The binder covered a largely nonpolar surface on the C-terminal domain of a 3-hydroxyacyl-CoA dehydrogenase from Obtectomera. Short helices and an adjoining loop formed this surface, with charged side chains scattered among the hydrophobic ones.

Target sequence: MYPNYEKNGDASAKDIDVAMKLGAGIPMGPLELADFTGLDTKQAILNVMLQTTGDPVFKPIPLLDKMVKEGKYGRKTGEGIYNY

Starting binder, a helical miniprotein of 93 residues: SPSLKERIINIEFGGLIFWLVYFLMKGGDDKEEKEEALEQIKKLLDQMSDEFVRKLKKILEQLLEKFKNNPKRKKILEEVIEIFEERIKKSDQ

The two are predicted to dock like this:
Amino acid sequence: MYPNYEKNGDASAKDIDVAMKLGAGIPMGPLELADFTGLDTKQAILNVMLQTTGDPVFKPIPLLDKMVKEGKYGRKTGEGIYNY
Amino acid sequence: SPSLKERIINIEFGGLIFWLVYFLMKGGDDKEEKEEALEQIKKLLDQMSDEFVRKLKKILEQLLEKFKNNPKRKKILEEVIEIFEERIKKSDQ
């Protein structure tokens, strides 16, 4: 099941993004940015970095892999970490 | 001002850390996946500037206050903040 945090009343993604925007002074929070960039694009970059460096810090997390497998890439598909 | 490379690392790795925090808050209770995520946070922090690490710690403390009445999220944030404190202590030595 792909979690829909906005529709479920779970504001943890929004709270994280708001805190990062205000605390770090950036124009877009990291989760919103991931949806804007595309989760499929983020996954591909991480896998290239993992293959190139061998550093496990670049290993995509299971949630990212699951969302991409389900075709939930973010803003461009209408659904990602958030709904659009 | 920090070099371009330093700024890129801070922003990208900071984003990955908050993805991992999000995963920990929403993820199941799989102990091995949790320990792997916490270890990834430690490795990301080692490559970031001290100033930005302190900025991110302040953000985590604000989130901890917001989620203090949610036992799972509170515990996750306390564990991540402890990792940040260990990273800061290491650089102060």

The binder's first helix lay across the middle of the site, its second met the target loop around Val57, and its third ran along the target helix from Ser12 to Ala24. All structures and binding outcomes described here were computed, and none was measured. Each step changed the current lead, the best design up to that point, and was judged against it.

## Step 1: E33Q and Q40E

With E33Q and Q40E, predicted affinity decreased. The binder's Glu33 had rested against target Pro62, while its Gln40 hydrogen-bonded to the backbone of target Pro56 and Lys59. Glutamate cannot donate a hydrogen bond as glutamine can, which may have mattered, but the variant had no reliable pose to confirm this.

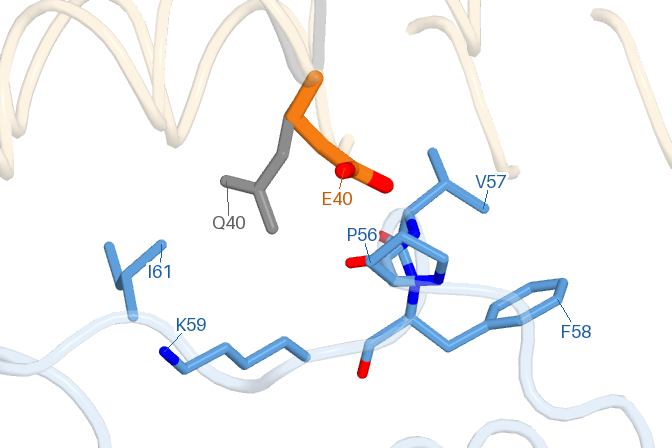
Q40E is overlaid on the earlier pose near target Pro56 to Lys59 and Ile61, with the old side chain gray, the new one orange and target residues blue. The close-ups each come from a single predicted structure, whose polar contacts are dashed; only those that persist from model to model count as bonds in the text.

## Step 2: M25F

The M25F variant was expected to be a much stronger binder. Methionine had only grazed target Ser12 and Ile16, whereas phenylalanine packed against both. A broad, rigid ring probably covered this patch better than a flexible chain. The variant became the current lead.

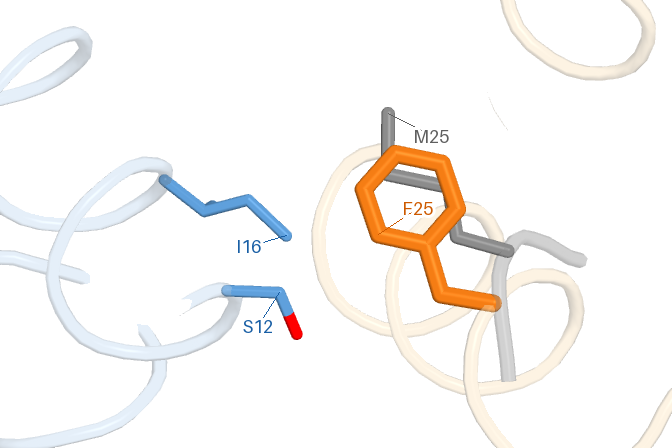
M25F is shown beside target Ser12 and Ile16.

## Step 3: I59V and F67K

Together, I59V and F67K reduced predicted binding. Valine kept isoleucine's contacts with target Ala19, Met20 and Gly23, and lysine added a salt bridge to target Asp15. However, the binder's Leu63 lost touch with target Ala19. Thinner packing along this helix may have outweighed the new charge pair.

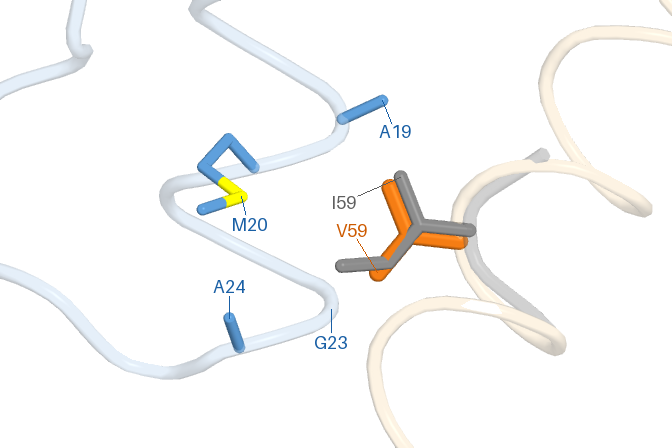
I59V is shown with target Ala19, Met20, Gly23 and Ala24.

## Step 4: L63F

L63F was predicted to destabilize the complex severely. The binder's leucine had fitted against target Asp15, Ile16 and Ala19, and no dependable pose emerged with phenylalanine. The ring was plausibly too bulky for this meeting of two helices.

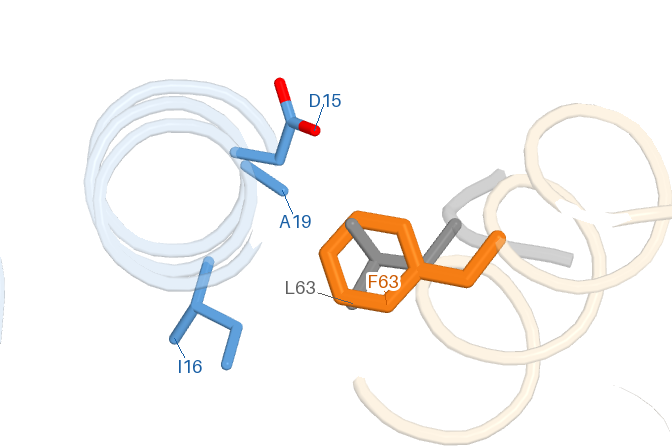
L63F is shown with target Asp15, Ile16 and Ala19.

## Step 5: E33L and L44Q

Predicted affinity fell sharply with E33L and L44Q. The original binder residues had touched target Pro62 and Val57, respectively, and the variant could not be placed with confidence. A polar amide would be a poor partner for valine, although the two changes could not be separated.

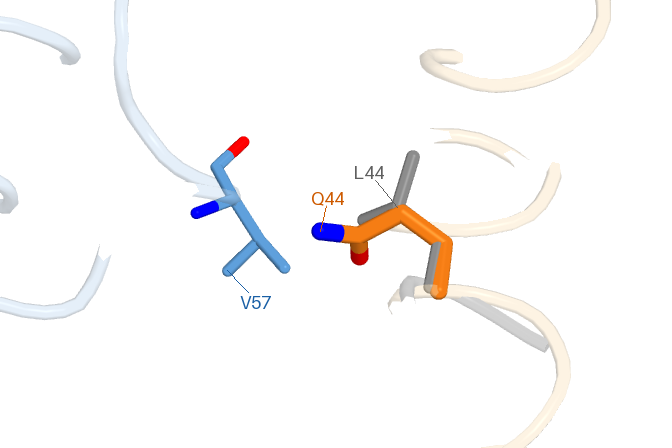
L44Q is superimposed on the earlier pose next to target Val57.

## Step 6: F18M and E33F

Combining F18M with E33F gave a design expected to be a weaker binder. Methionine retained target Ile16 and Met20 and reached Pro30, while binder residue 33 moved from target Pro62 to Met67. The whole pose shifted. Among other rearrangements, the binder's Leu16 lost target Leu46, and its Trp19 lost target Lys42 and Ile61. Weakening these central contacts may have cost more than the new ones supplied.

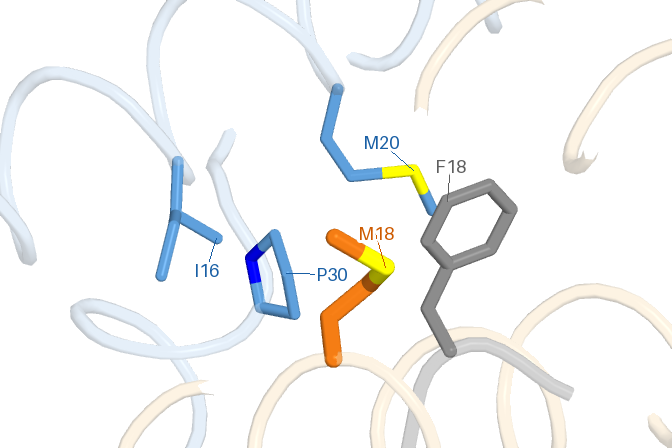
F18M is shown with target Ile16, Met20 and Pro30.

## Step 7: L44Y

L44Y greatly reduced predicted binding. Leucine had packed against target Val57, but the tyrosine variant yielded no trustworthy pose. Together with the glutamine result in step 5, this suggested that the position needed a compact, nonpolar side chain.

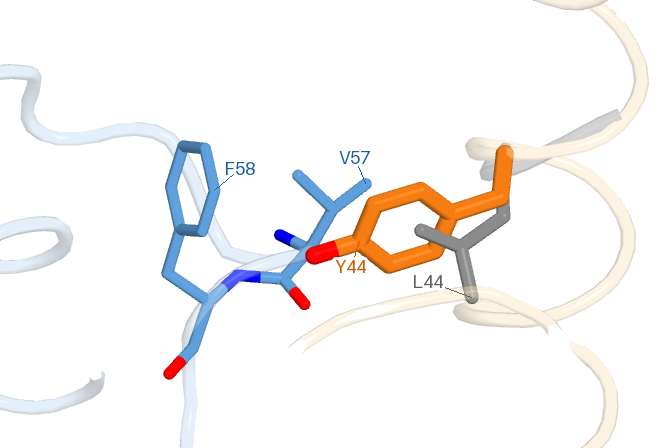
L44Y is laid over the earlier pose beside target Val57 and Phe58.

## Step 8: Y22K and K66Y

The pair Y22K and K66Y was predicted to destabilize the complex strongly. The binder's Tyr22 had hydrogen-bonded to target Asp10 and packed against Ala13, Ile16, Leu31, Leu63 and Ile81. Its Lys66 had formed a salt bridge with target Asp15. No convincing pose remained, and either loss could have contributed.

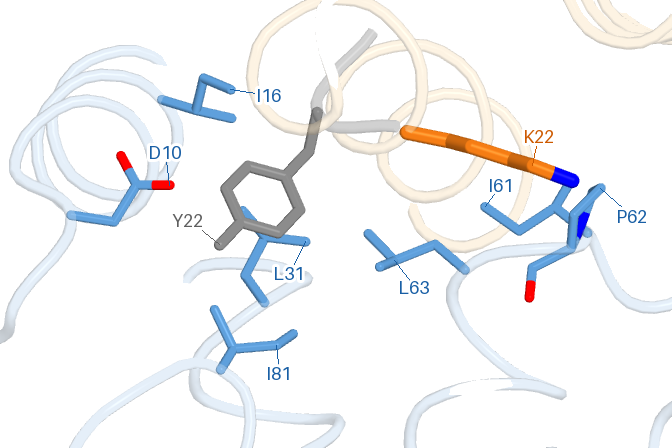
Y22K is overlaid on the earlier pose among target Asp10, Ile16, Leu31, Ile61, Leu63 and Ile81.

## Step 9: W19L and K43L

With W19L and K43L, predicted affinity increased substantially. Leu19 kept tryptophan's contacts with target Leu31, Ala34, Lys42 and Ile61, but gave up Leu39, Leu64 and Ile81. Leu43 settled against target Pro56, which lysine had scarcely reached. The smaller residue 19 may have seated more easily, or the nonpolar residue 43 may have suited the proline better. Both changes entered the current lead.

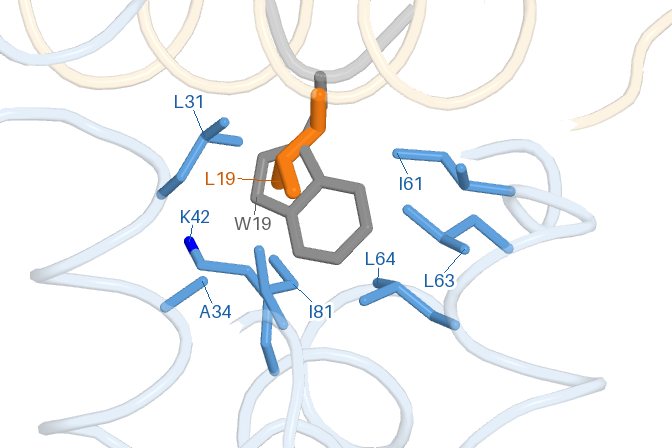
W19L is shown among target Leu31, Ala34, Lys42, Ile61, Leu64 and Ile81.

## Step 10: F18M and Q62M

Predicted binding improved when F18M was paired with Q62M. Met18 touched target Ile16, Met20 and Pro30, just as phenylalanine had in the current lead. Met62 packed against target Ala19, which glutamine had only brushed. That added nonpolar contact was a plausible source of the gain, though neither change was tested alone. Both were carried forward.

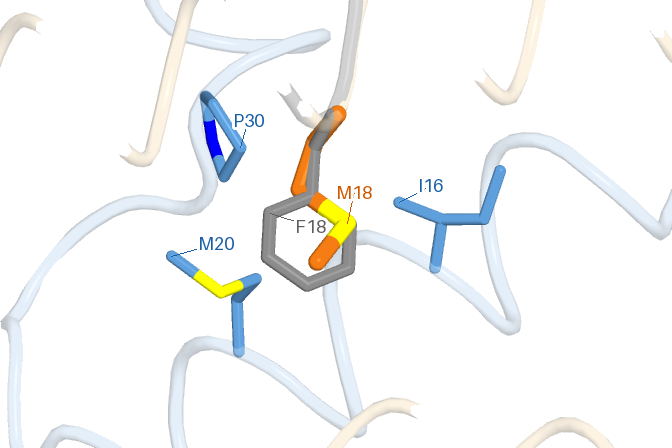
F18M is shown against target Ile16, Met20 and Pro30.

## Step 11: Q47G and R73K

Q47G and R73K left predicted binding essentially unchanged. Glycine gave up the hydrogen bond to target Asp55, while lysine preserved arginine's salt bridge with target Asp10. The hydrogen bond therefore seemed dispensable, and either positive side chain appeared adequate. The current lead was retained.

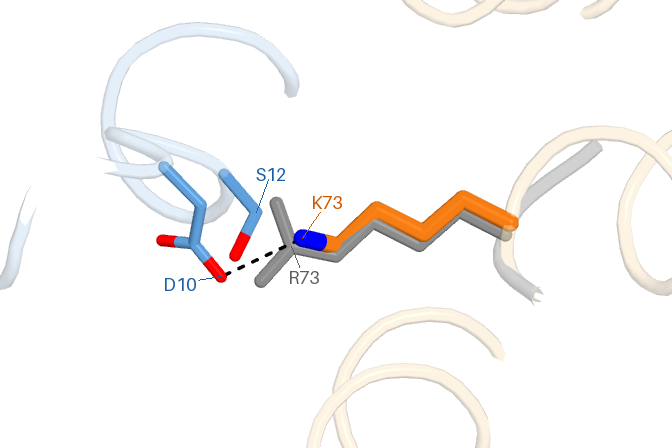
R73K is shown near target Asp10 and Ser12.

## Step 12: F13Y and L20Y

After F13Y and L20Y, predicted affinity stayed about level. Tyr13 held target Phe58 but lost Val57, and Tyr20 kept leucine's contact with target Ile61. The binder's Phe23 traded target Pro62 for Leu64 and Met67, and its Glu12 lost a salt bridge to target Lys42. Gains and losses apparently balanced, and neither change was kept.

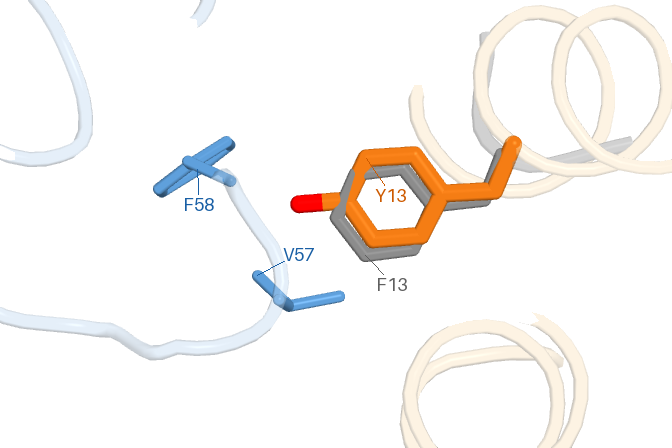
F13Y is shown with target Val57 and Phe58.

## Step 13: L16N and F67K

The variant carrying L16N and F67K was expected to be a far weaker binder. Asparagine replaced packing on target Leu46 with a hydrogen bond to Lys42. Lysine gained a salt bridge to target Asp15 but lost Ser12, and contacts with target Asp55 and Gly23 disappeared elsewhere. The new polar interactions probably could not repay the lost hydrophobic burial.

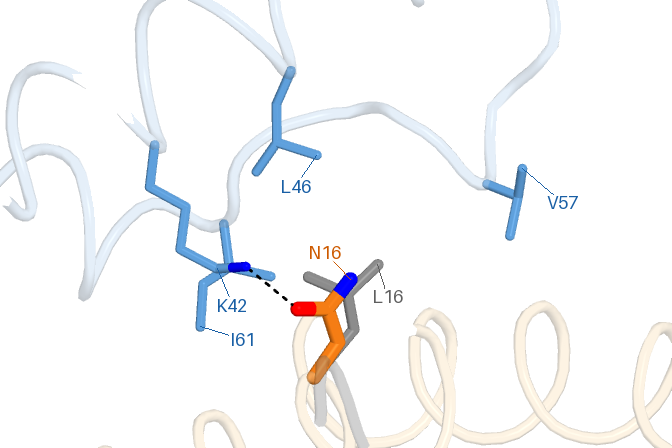
L16N is shown among target Lys42, Leu46, Val57 and Ile61.

## Step 14: F13D

F13D caused a steep drop in predicted affinity. Phenylalanine had covered target Val57 and Phe58, and with aspartate the binder found no credible pose. Since tyrosine had been tolerated in step 12, the likely problem was exchanging a ring for a short, charged group beside hydrophobic residues.

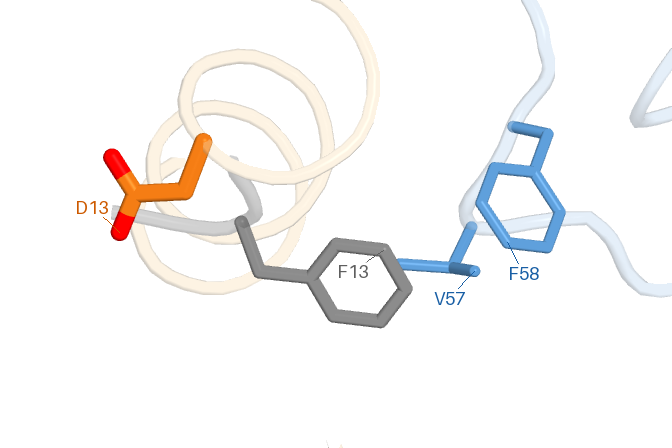
F13D is shown beside target Val57 and Phe58.

## Step 15: L16Q and L19K

Predicted binding was greatly reduced by L16Q and L19K. Gln16 made only glancing contact with target Leu46 and Val57. Lys19 kept target Leu31 but lost Ile61, and placed its positive charge near target Lys42. Poorer packing and charge repulsion probably acted together.

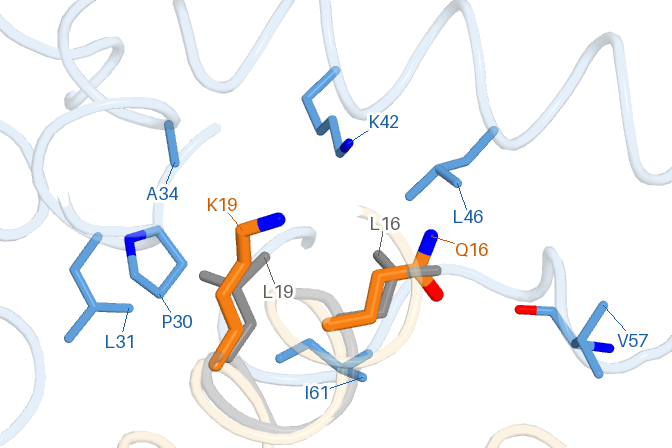
L19K and L16Q are shown with target Leu31, Lys42, Leu46, Val57 and Ile61.

## Step 16: Q40W

Q40W was predicted to destabilize the complex markedly. Glutamine had hydrogen-bonded to the backbone of target Val57 and Lys59, whereas tryptophan packed on target Ile61 and Leu63 in a shifted pose. The binder's Phe13, Leu16 and Leu19 lost target Phe58, Leu46 and Lys42, respectively. The large ring seemingly found room at the expense of the central helix.

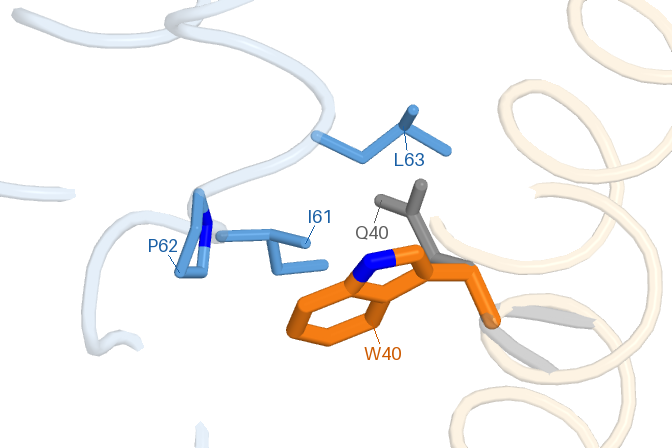
Q40W is shown near target Ile61, Pro62 and Leu63, with the old binder laid onto the new pose.

## Step 17: L20Y and F67K

L20Y with F67K made little difference to predicted affinity. Tyr20 stayed on target Ile61, while Lys67 kept target Ser12 and Asp15 and added a salt bridge to the latter. As in step 12, the binder's Glu12 lost target Lys42. The result hinted that I59V and L16N, rather than F67K, had driven the declines in steps 3 and 13. The current lead remained in place.

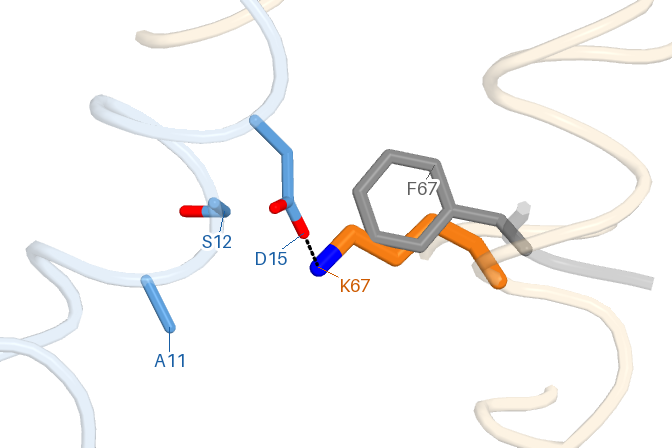
F67K is shown with target Ala11, Ser12 and Asp15.

## Step 18: F25Y

Predicted affinity decreased with F25Y. Both rings packed against target Ser12 and Ile16, so the contacts did not explain the difference. The added hydroxyl may have been partly buried without a partner.

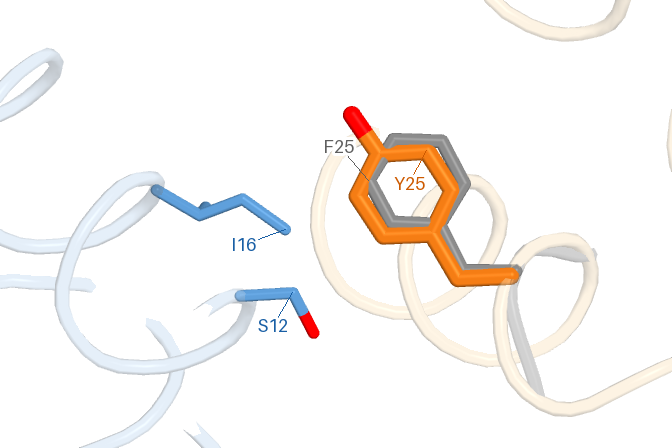
F25Y is shown next to target Ser12 and Ile16.

## Step 19: M18I and F52S

M18I and F52S produced a design expected to be a much weaker binder. Isoleucine kept target Met20 and Pro30 but exchanged Ile16 for Leu31. Serine made no lasting contact where phenylalanine had covered target Ala24, and contacts with target Asp15, Gly23 and Asp55 were lost elsewhere. Either the branched residue's fit or the missing ring could have been responsible.

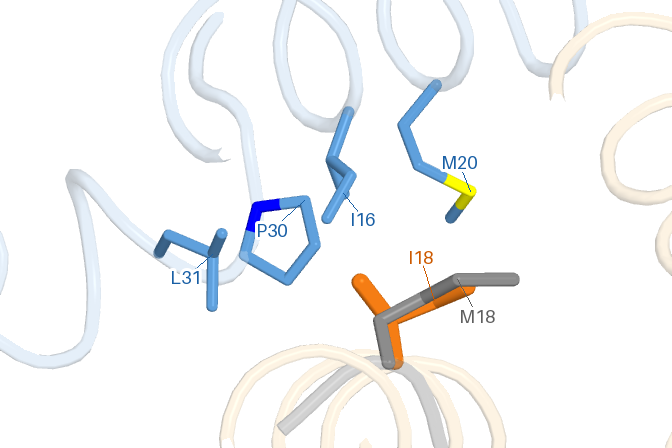
M18I is shown among target Ile16, Met20, Pro30 and Leu31.

## The final design and the target's preferences

The best design came from step 10 and carried F18M, W19L, M25F, K43L and Q62M. Its modelled interface was confident, and it was expected to bind far more strongly than the starting design.

Final sequence: SPSLKERIINIEFGGLIMLLVYFLFKGGDDKEEKEEALEQIKLLLDQMSDEFVRKLKKILEMLLEKFKNNPKRKKILEEVIEIFEERIKKSDQ

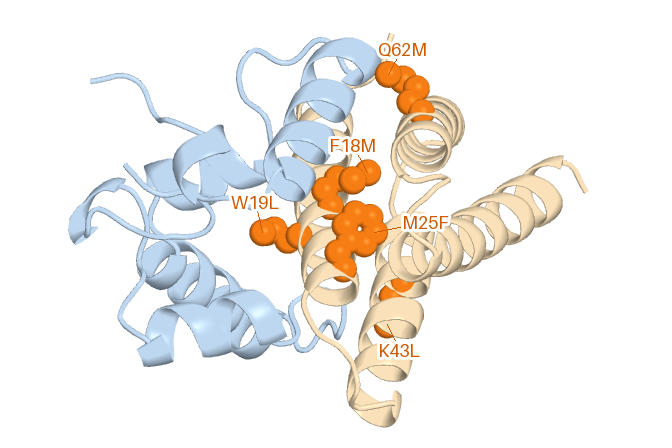
The final complex is shown with the target pale blue, the binder pale orange and side chains that differ from the start as orange spheres.

The predictions favored a well-fitted hydrophobic face on the binder's first helix. This meant an aromatic residue at 13 for target Phe58, leucines at 16 and 19 for target Leu46 and Leu31, and phenylalanine at 25 for target Ser12 and Ile16. The binder's Met18 and Tyr22 completed that face.

On the flanks, they favored binder Gln40 for the target's loop backbone, with leucines at 43 and 44 for target Pro56 and Val57. Binder Phe52, Ile59, Met62 and Leu63 covered the target helix bearing Ala19 and Ala24. Positive binder residues paired with target Asp10 and Asp15, though an extra salt bridge brought no evident gain. Several of these preferences rested on paired changes and were therefore less certain.

The predictions argued against small polar or charged replacements in the hydrophobic face, a positive charge facing target Lys42, a hydroxyl on the ring at binder position 25, and bulky rings at binder positions 40, 44 and 63.